The target was a DUF4426 domain-containing protein from Shewanellaceae.

Target sequence: MRWLLSLLLYSGIVFSTPTTLSQITGSPFQDPMETMRIVEKTQSGIISNFAIDIQENDVRYLFSLINPTTNTITQLEYRALDGQLIKQNVSLYTPNQGSKIAAIEFIFKNNLSFSELVELAIKNNSVHLLRAELDHDLGISYLELKLIDNNGQYRLAFDVEKLRPLPLLKWY

Starting minibinder sequence: QNPPDFFELLEYKRIFMRQVKKGILEGEAYETVEKFIKGLRDMGKLDEFKELMKKADNPDFKKELEDLVKEV

The predicted pose of the binder on its target:
Amino acid sequence: MRWLLSLLLYSGIVFSTPTTLSQITGSPFQDPMETMRIVEKTQSGIISNFAIDIQENDVRYLFSLINPTTNTITQLEYRALDGQLIKQNVSLYTPNQGSKIAAIEFIFKNNLSFSELVELAIKNNSVHLLRAELDHDLGISYLELKLIDNNGQYRLAFDVEKLRPLPLLKWY
Amino acid sequence: QNPPDFFELLEYKRIFMRQVKKGILEGEAYETVEKFIKGLRDMGKLDEFKELMKKADNPDFKKELEDLVKEV
């Protein structure tokens, strides 16, 4: 009887496959929102992109910042486990797609905060942020979020000028 | 049927811009372009469609788009 219980335990381990949600919730990682606020305090420019990078033994928080005054882009990597800045690269930003810079300039001109906009866009405390990006299209400056919860991954768009969800053209 | 979401509108824009590059409105794209115009109108962004139309060089194509905007 005790030997059979040992077999079930080993079989349970063999069937376990990590999910994205388990990989980001399974360790005491720093809250990405806290890292985001540190970036805003310590770096110049406007956060234009955030992503979680999940490697086999390493989770990193990736940031891109655009400074429209100096025309630079800063790329950062933070270790999620301890919040340490691991990598920093600063280069010239060439606005060759055109549209994203309009959102960055709006945020800069109006003294908005990327982290505050993300918090406004996320109303459900049980979701986890995978990506967040500022963009501009169809005459709209918006924040695109990729989120994960127990039901899976989904996207939403948030109008950063009107401070409301871009509603899938339905409201009641 | 159902109004498109914002990400669907971005996809419809991509399909429409391929028609602009071809200079024609192909039959299989007609419904998509109609949904794009309607979706932009519902968002109060019909001026964005009119700006995209300026990139169309073919006058017969441009006339067809103008007529479609009036119908939707």

Every structure and effect described here was computed, and none was measured in an experiment.

The first design put K35R+M43L into the binder, and the modelled interaction got stronger. K35, in helix 2, had made no steady contact, whereas R35 lay against target W171, an aromatic surface that suits arginine's flat guanidinium group. In the same helix, M43 had packed on target L169, while the shorter L43 only grazed I140. The tryptophan contact may have helped, but neither mutation was tried alone. Both were kept in the parent sequence, the best design so far and the basis for further mutations.

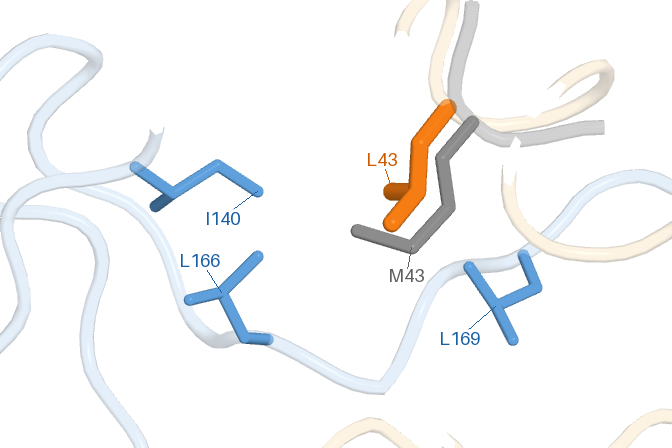
Binder M43L near target I140, L166 and L169, with the old side chain in gray, the new one in orange and target residues in blue. Here and below, any dashes link polar atoms that lie close in one sampled model; the text counts only contacts that most of the models share.

L10W+D42Y+K45F ranked far lower than the parent sequence and could not be placed reliably on the target. Binder L10, in helix 1, had rested on target D137 and L138, and D42, in helix 2, had brushed K170 and W171. Binder K45, in helix 3, had packed on I140 and hydrogen-bonded to the backbone of G139. Phenylalanine's side chain cannot form that bond, and the new rings may also have crowded the interface.

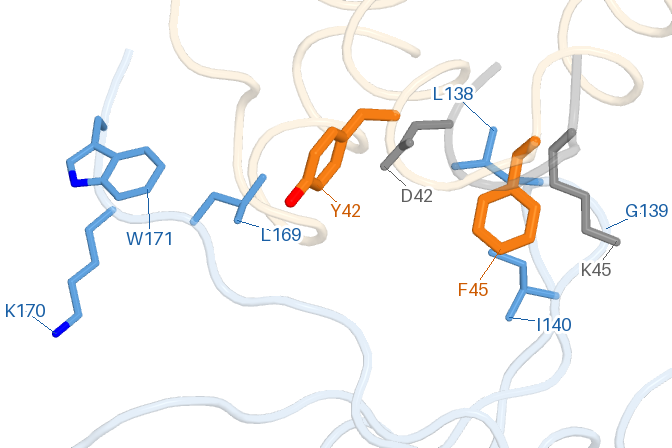
Binder K45F and D42Y with target L138, G139, I140 and L169 to W171.

With K38H+E48R, the modelled interaction got weaker. Binder position 38, in helix 2, shifted its contact from target W171 to Y172. In helix 3, E48 had covered target L138 and G139, but R48 reached only L138. A poorer fit to this loop or the reversed charge could have been responsible. The binder also gained a backbone hydrogen bond from P4 to target L169 and packing of L9 on L138, evidently without enough benefit to compensate.

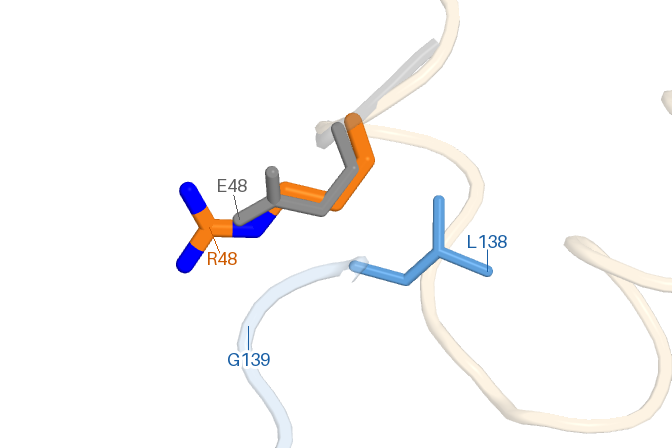
Binder E48R beside target L138 and G139.

F6M+R35Q was predicted to destabilize the complex. Binder F6, in helix 1, had sat on target Y142, A157 and L166. Methionine kept those partners and added I140, and binder D5 settled against P167, but Q35 lost the contact with W171. That loss may have mattered, or a flexible chain may have filled the hydrophobic patch less well than a rigid ring.

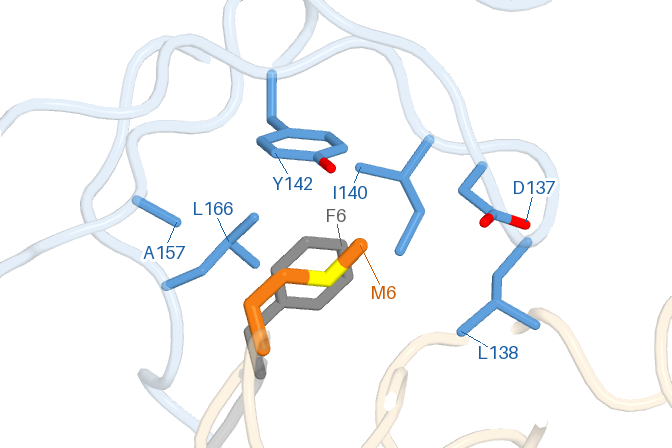
Binder F6M among target D137, L138, I140, Y142, A157 and L166.

The design carrying K13L+D42L ranked much lower, and its position on the target was uncertain. Binder K13, in helix 1, had packed on target D137 and L138 and formed a salt bridge with D137. Leucine could offer the packing but not the charge, a plausible reason for the drop. The simultaneous loss of the binder's acidic D42, near target K170, may also have contributed.

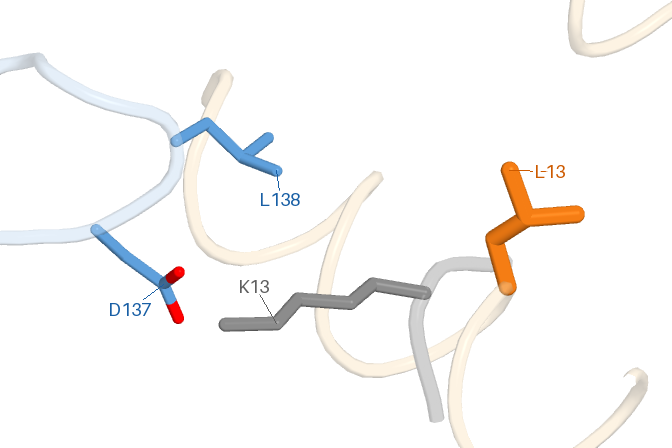
Binder K13L near target D137 and L138, with the variant laid onto the earlier design's pose.

F6Y+F7Y made the modelled interaction far weaker. Binder Y6 hydrogen-bonded to the backbone of target D137 and touched L138, Y142 and L166, but left A157. Its neighbor F7 had lain across target strand residues E144, R155, L156 and A157. Y7 still packed on E144, R155 and A157, and met L156 through a hydrogen bond to its backbone. Burying a hydroxyl means stripping water from it, and the new bonds may not have repaid that cost or the altered packing.

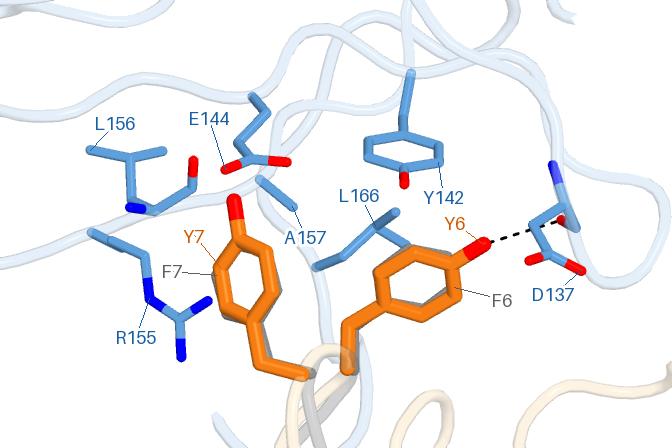
Binder F6Y and F7Y with target D137, Y142, E144, R155 to A157 and L166.

A large drop in rank followed D5E+F6H+K13R, leaving no dependable model of the complex. Binder D5, in the N-terminal loop, had only skimmed target P167 and L169. The mutations at 5 and 13 preserved charge, whereas H6 put a smaller, polar ring where phenylalanine had met Y142, A157 and L166. Histidine was thus the likeliest cause, although arginine might also have fitted poorly against D137.

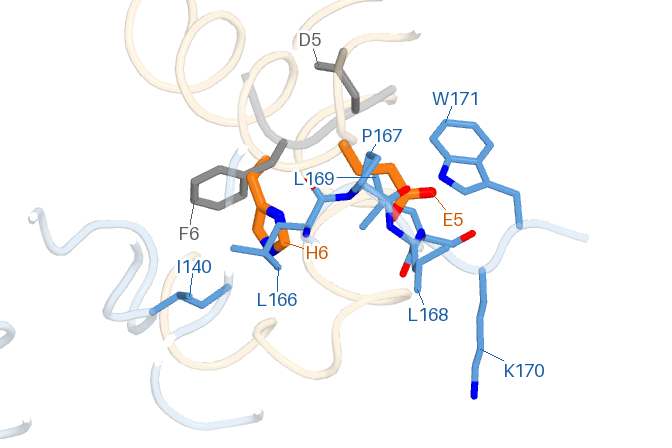
Binder F6H and D5E near target I140 and L166 to W171, with the variant laid onto the earlier design's pose.

F36T+K45L was predicted to destabilize the complex severely, and no trustworthy binding arrangement emerged. Binder F36, in helix 2, had packed on target L138. Threonine is much smaller and less favorable in a helix, so it may have compromised both that contact and the binder's fold. L45, like F45 earlier, had no polar tip to replace lysine's hydrogen bond to target G139.

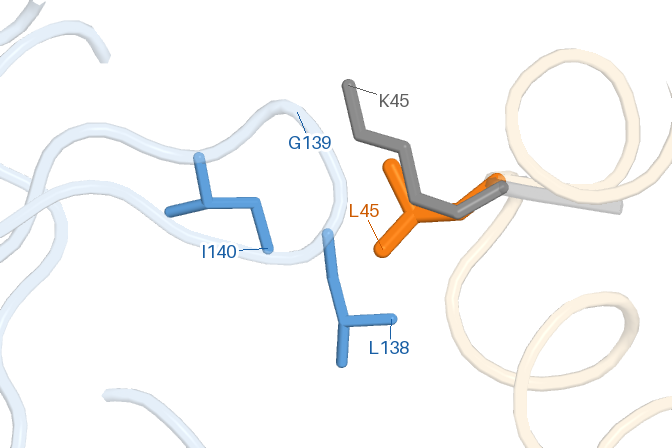
Binder K45L beside target L138, G139 and I140.

For F7M+R35H, the modelled interaction was much weaker. Binder H35 still touched target W171, as arginine had. M7 retained E144 and R155 but lost L156 and A157, which suggested that the broad phenyl ring was better at spanning this strand surface. The share due to H35 could not be separated.

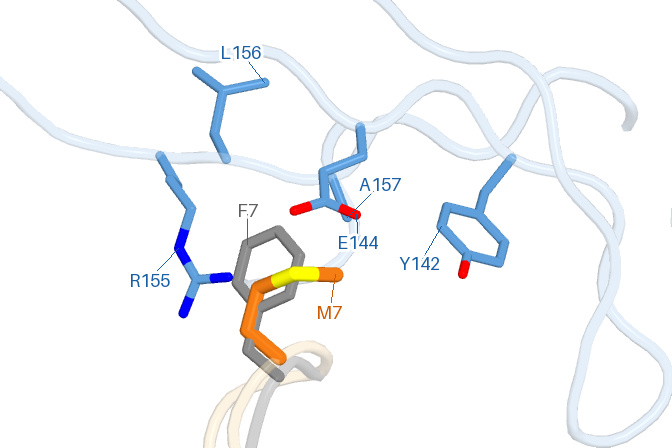
Binder F7M with target Y142, E144, R155, L156 and A157.

L9F+R35Q+K45V also ranked far lower, with its placement on the target unresolved. Binder L9, in helix 1, had made only glancing contact with target L138, and R35 had rested on W171. Valine at 45 was another nonpolar side chain unable to bond to the G139 backbone, and its branching suits helices poorly. Any of the mutations could have contributed.

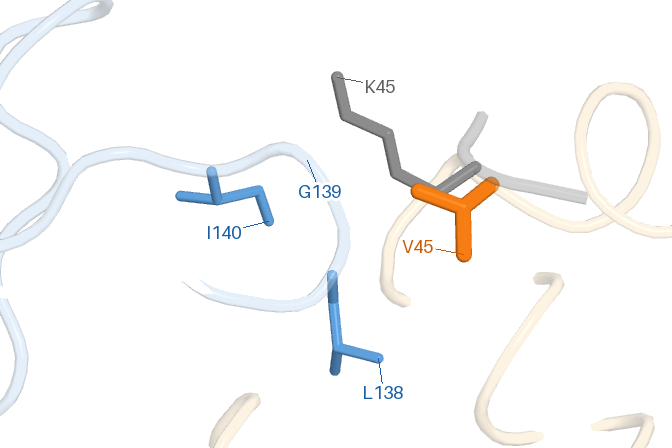
Binder K45V near target L138, G139 and I140, with the variant laid onto the earlier design's pose.

The prediction for F6M+L9K+D42V was a greatly destabilized complex with no well-defined geometry. Binder M6 had kept its hold on target Y142, A157 and L166 in an earlier design, so the other mutations probably added to the damage. K9 placed a charge near the hydrophobic target L138, and V42 removed the acid near K170. Every replacement of D42 had coincided with an unreliable complex, though none was tested alone and its faint contacts did little to explain this.

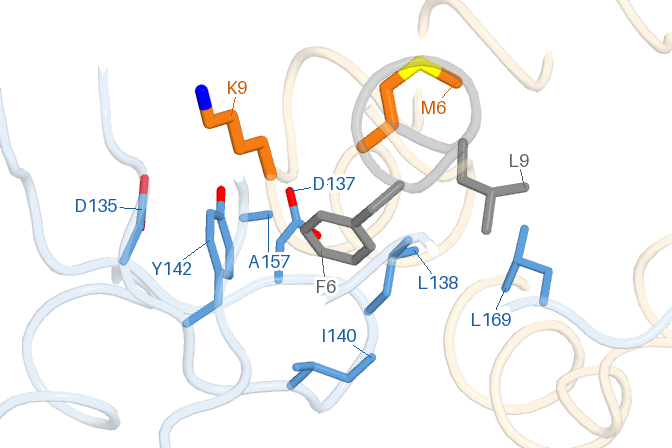
Binder F6M and L9K near target D135, D137, L138, I140, Y142, A157 and L169, with the variant laid onto the earlier design's pose.

P3A+F7L+K38N ranked lower than the parent sequence. In the binder's N-terminal loop, A3 kept proline's contacts with target L169 and W171, added K170 and made a backbone hydrogen bond with L169. L7 retained all of phenylalanine's partners, and N38 stayed on W171. Elsewhere, binder F6 gained L138 and I140 and L10 gained Y142, while E48 lost G139. These contacts did not readily explain the decline, though leucine may have covered the strands less fully than a ring.

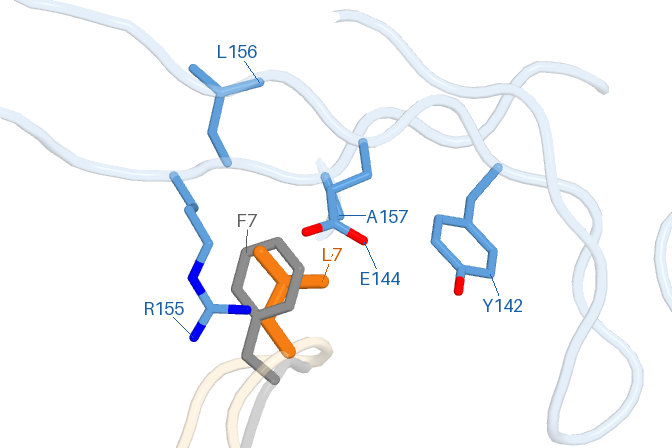
Binder F7L with target Y142, E144, R155, L156 and A157.

With P4Y+F36P+K38Y, the rank fell sharply and the binder had no clear position on the target. Binder P4 and K38 had both touched target W171, and F36 had packed on L138. Proline in the middle of helix 2 was the main suspect, since it removes a backbone hydrogen bond and tends to kink a helix, but the tyrosines' effects remained unknown.

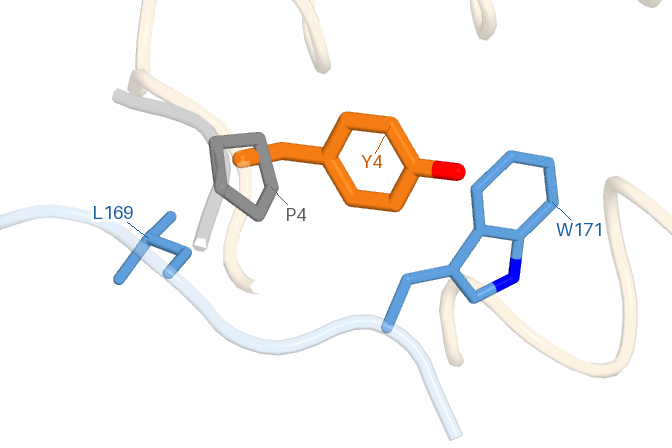
Binder P4Y near target L169 and W171.

L10V+K38L weakened the modelled interaction. The shorter binder V10 kept target D137 but no longer reached L138, which binder F6 now touched. L38 made no steady contact, where lysine had met W171. Together with the earlier design containing W10, this hinted that leucine was a suitable size for position 10, although both comparisons involved other mutations.

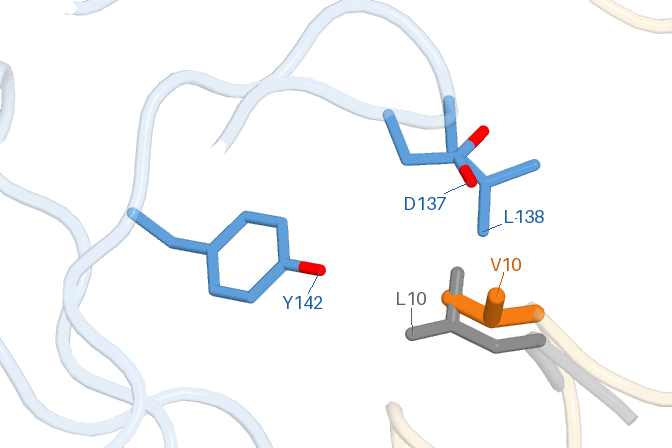
Binder L10V with target D137, L138 and Y142.

K38W+K45Q+N58S was predicted to stabilize the complex. Binder Q45 still packed on target I140 but hydrogen-bonded to the backbone of L138 instead of G139, and binder L43 now packed properly on I140. W38 gave up lysine's contact with W171, and loop position 58 had no steady target contact before or after. Unlike phenylalanine, leucine or valine, glutamine shares lysine's ability to donate a hydrogen bond. That made Q45 a plausible contributor, though it was not isolated. All three mutations joined the parent sequence.

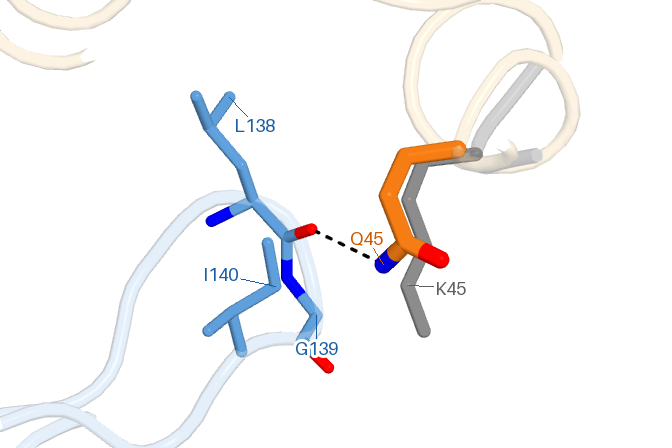
Binder K45Q beside target L138, G139 and I140.

P4L+R14K+Q19S ranked lower than this new parent sequence. Binder P4 had no steady contact in the parent, whereas L4 packed on target L169 and made a backbone hydrogen bond with it. Binder R35 and W38 also gained contact with W171. However, F6 lost its backbone hydrogen bond with target P167, and F7 lost L168. Positions 14 and 19, in helix 1, made no steady target contact in either design. Replacing the proline may have rearranged the N-terminal loop at the expense of the neighboring phenylalanines.

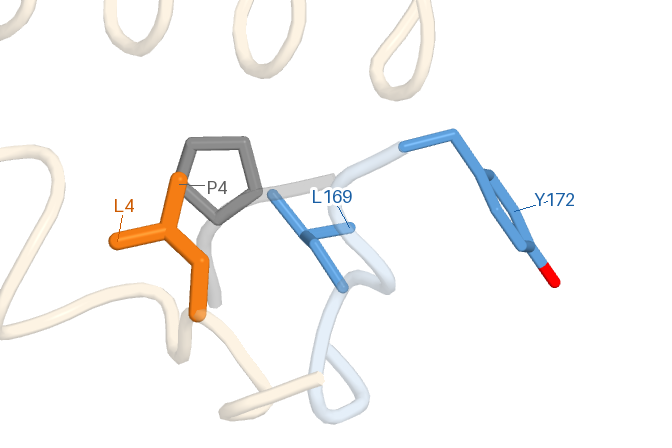
Binder P4L near target L169 and Y172.

The best design overall carried K35R+K38W+M43L+K45Q+N58S. It ranked far higher than the starting binder, and its interface was predicted with confidence.

Final sequence: QNPPDFFELLEYKRIFMRQVKKGILEGEAYETVERFIWGLRDLGQLDEFKELMKKADSPDFKKELEDLVKEV

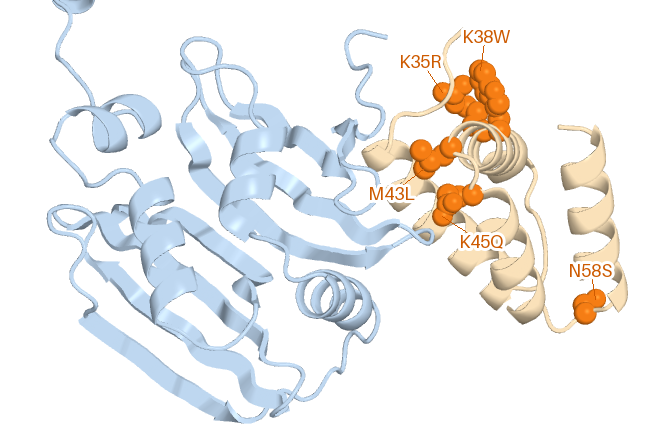
The whole final complex, with the target in pale blue, the binder in pale orange and the side chains that differ from the start as orange spheres.

Overall, the predictions favored phenylalanine at binder positions 6 and 7. F6 covered target Y142, A157 and L166 and made a backbone hydrogen bond with P167, while F7 spanned E144, R155 to A157 and L168. Around target L138, they favored nonpolar side chains at binder L10, F36 and L40, with K13 supplying a positive charge for D137 and E48 lying along L138 and G139. Target I140 was best served by a leucine at binder position 43 and, at 45, a long polar side chain able to reach the loop backbone. Binder N2 and D5 completed the interface at target L169 and L168. R35, W38 and S58 had no steady contacts in the final model, so their value was uncertain.

The predictions disfavored polar rings or aliphatic side chains at 6 and 7, nonpolar residues at 45, resizing L10, replacing K13 or D42, and threonine or proline at 36. Each of these lessons came from combined mutations and was therefore tentative. Extra contacts near the binder's N-terminus were not enough to raise the rank, and the favored design kept the existing hydrophobic packing together with a hydrogen bond to the target's L138–G139 loop.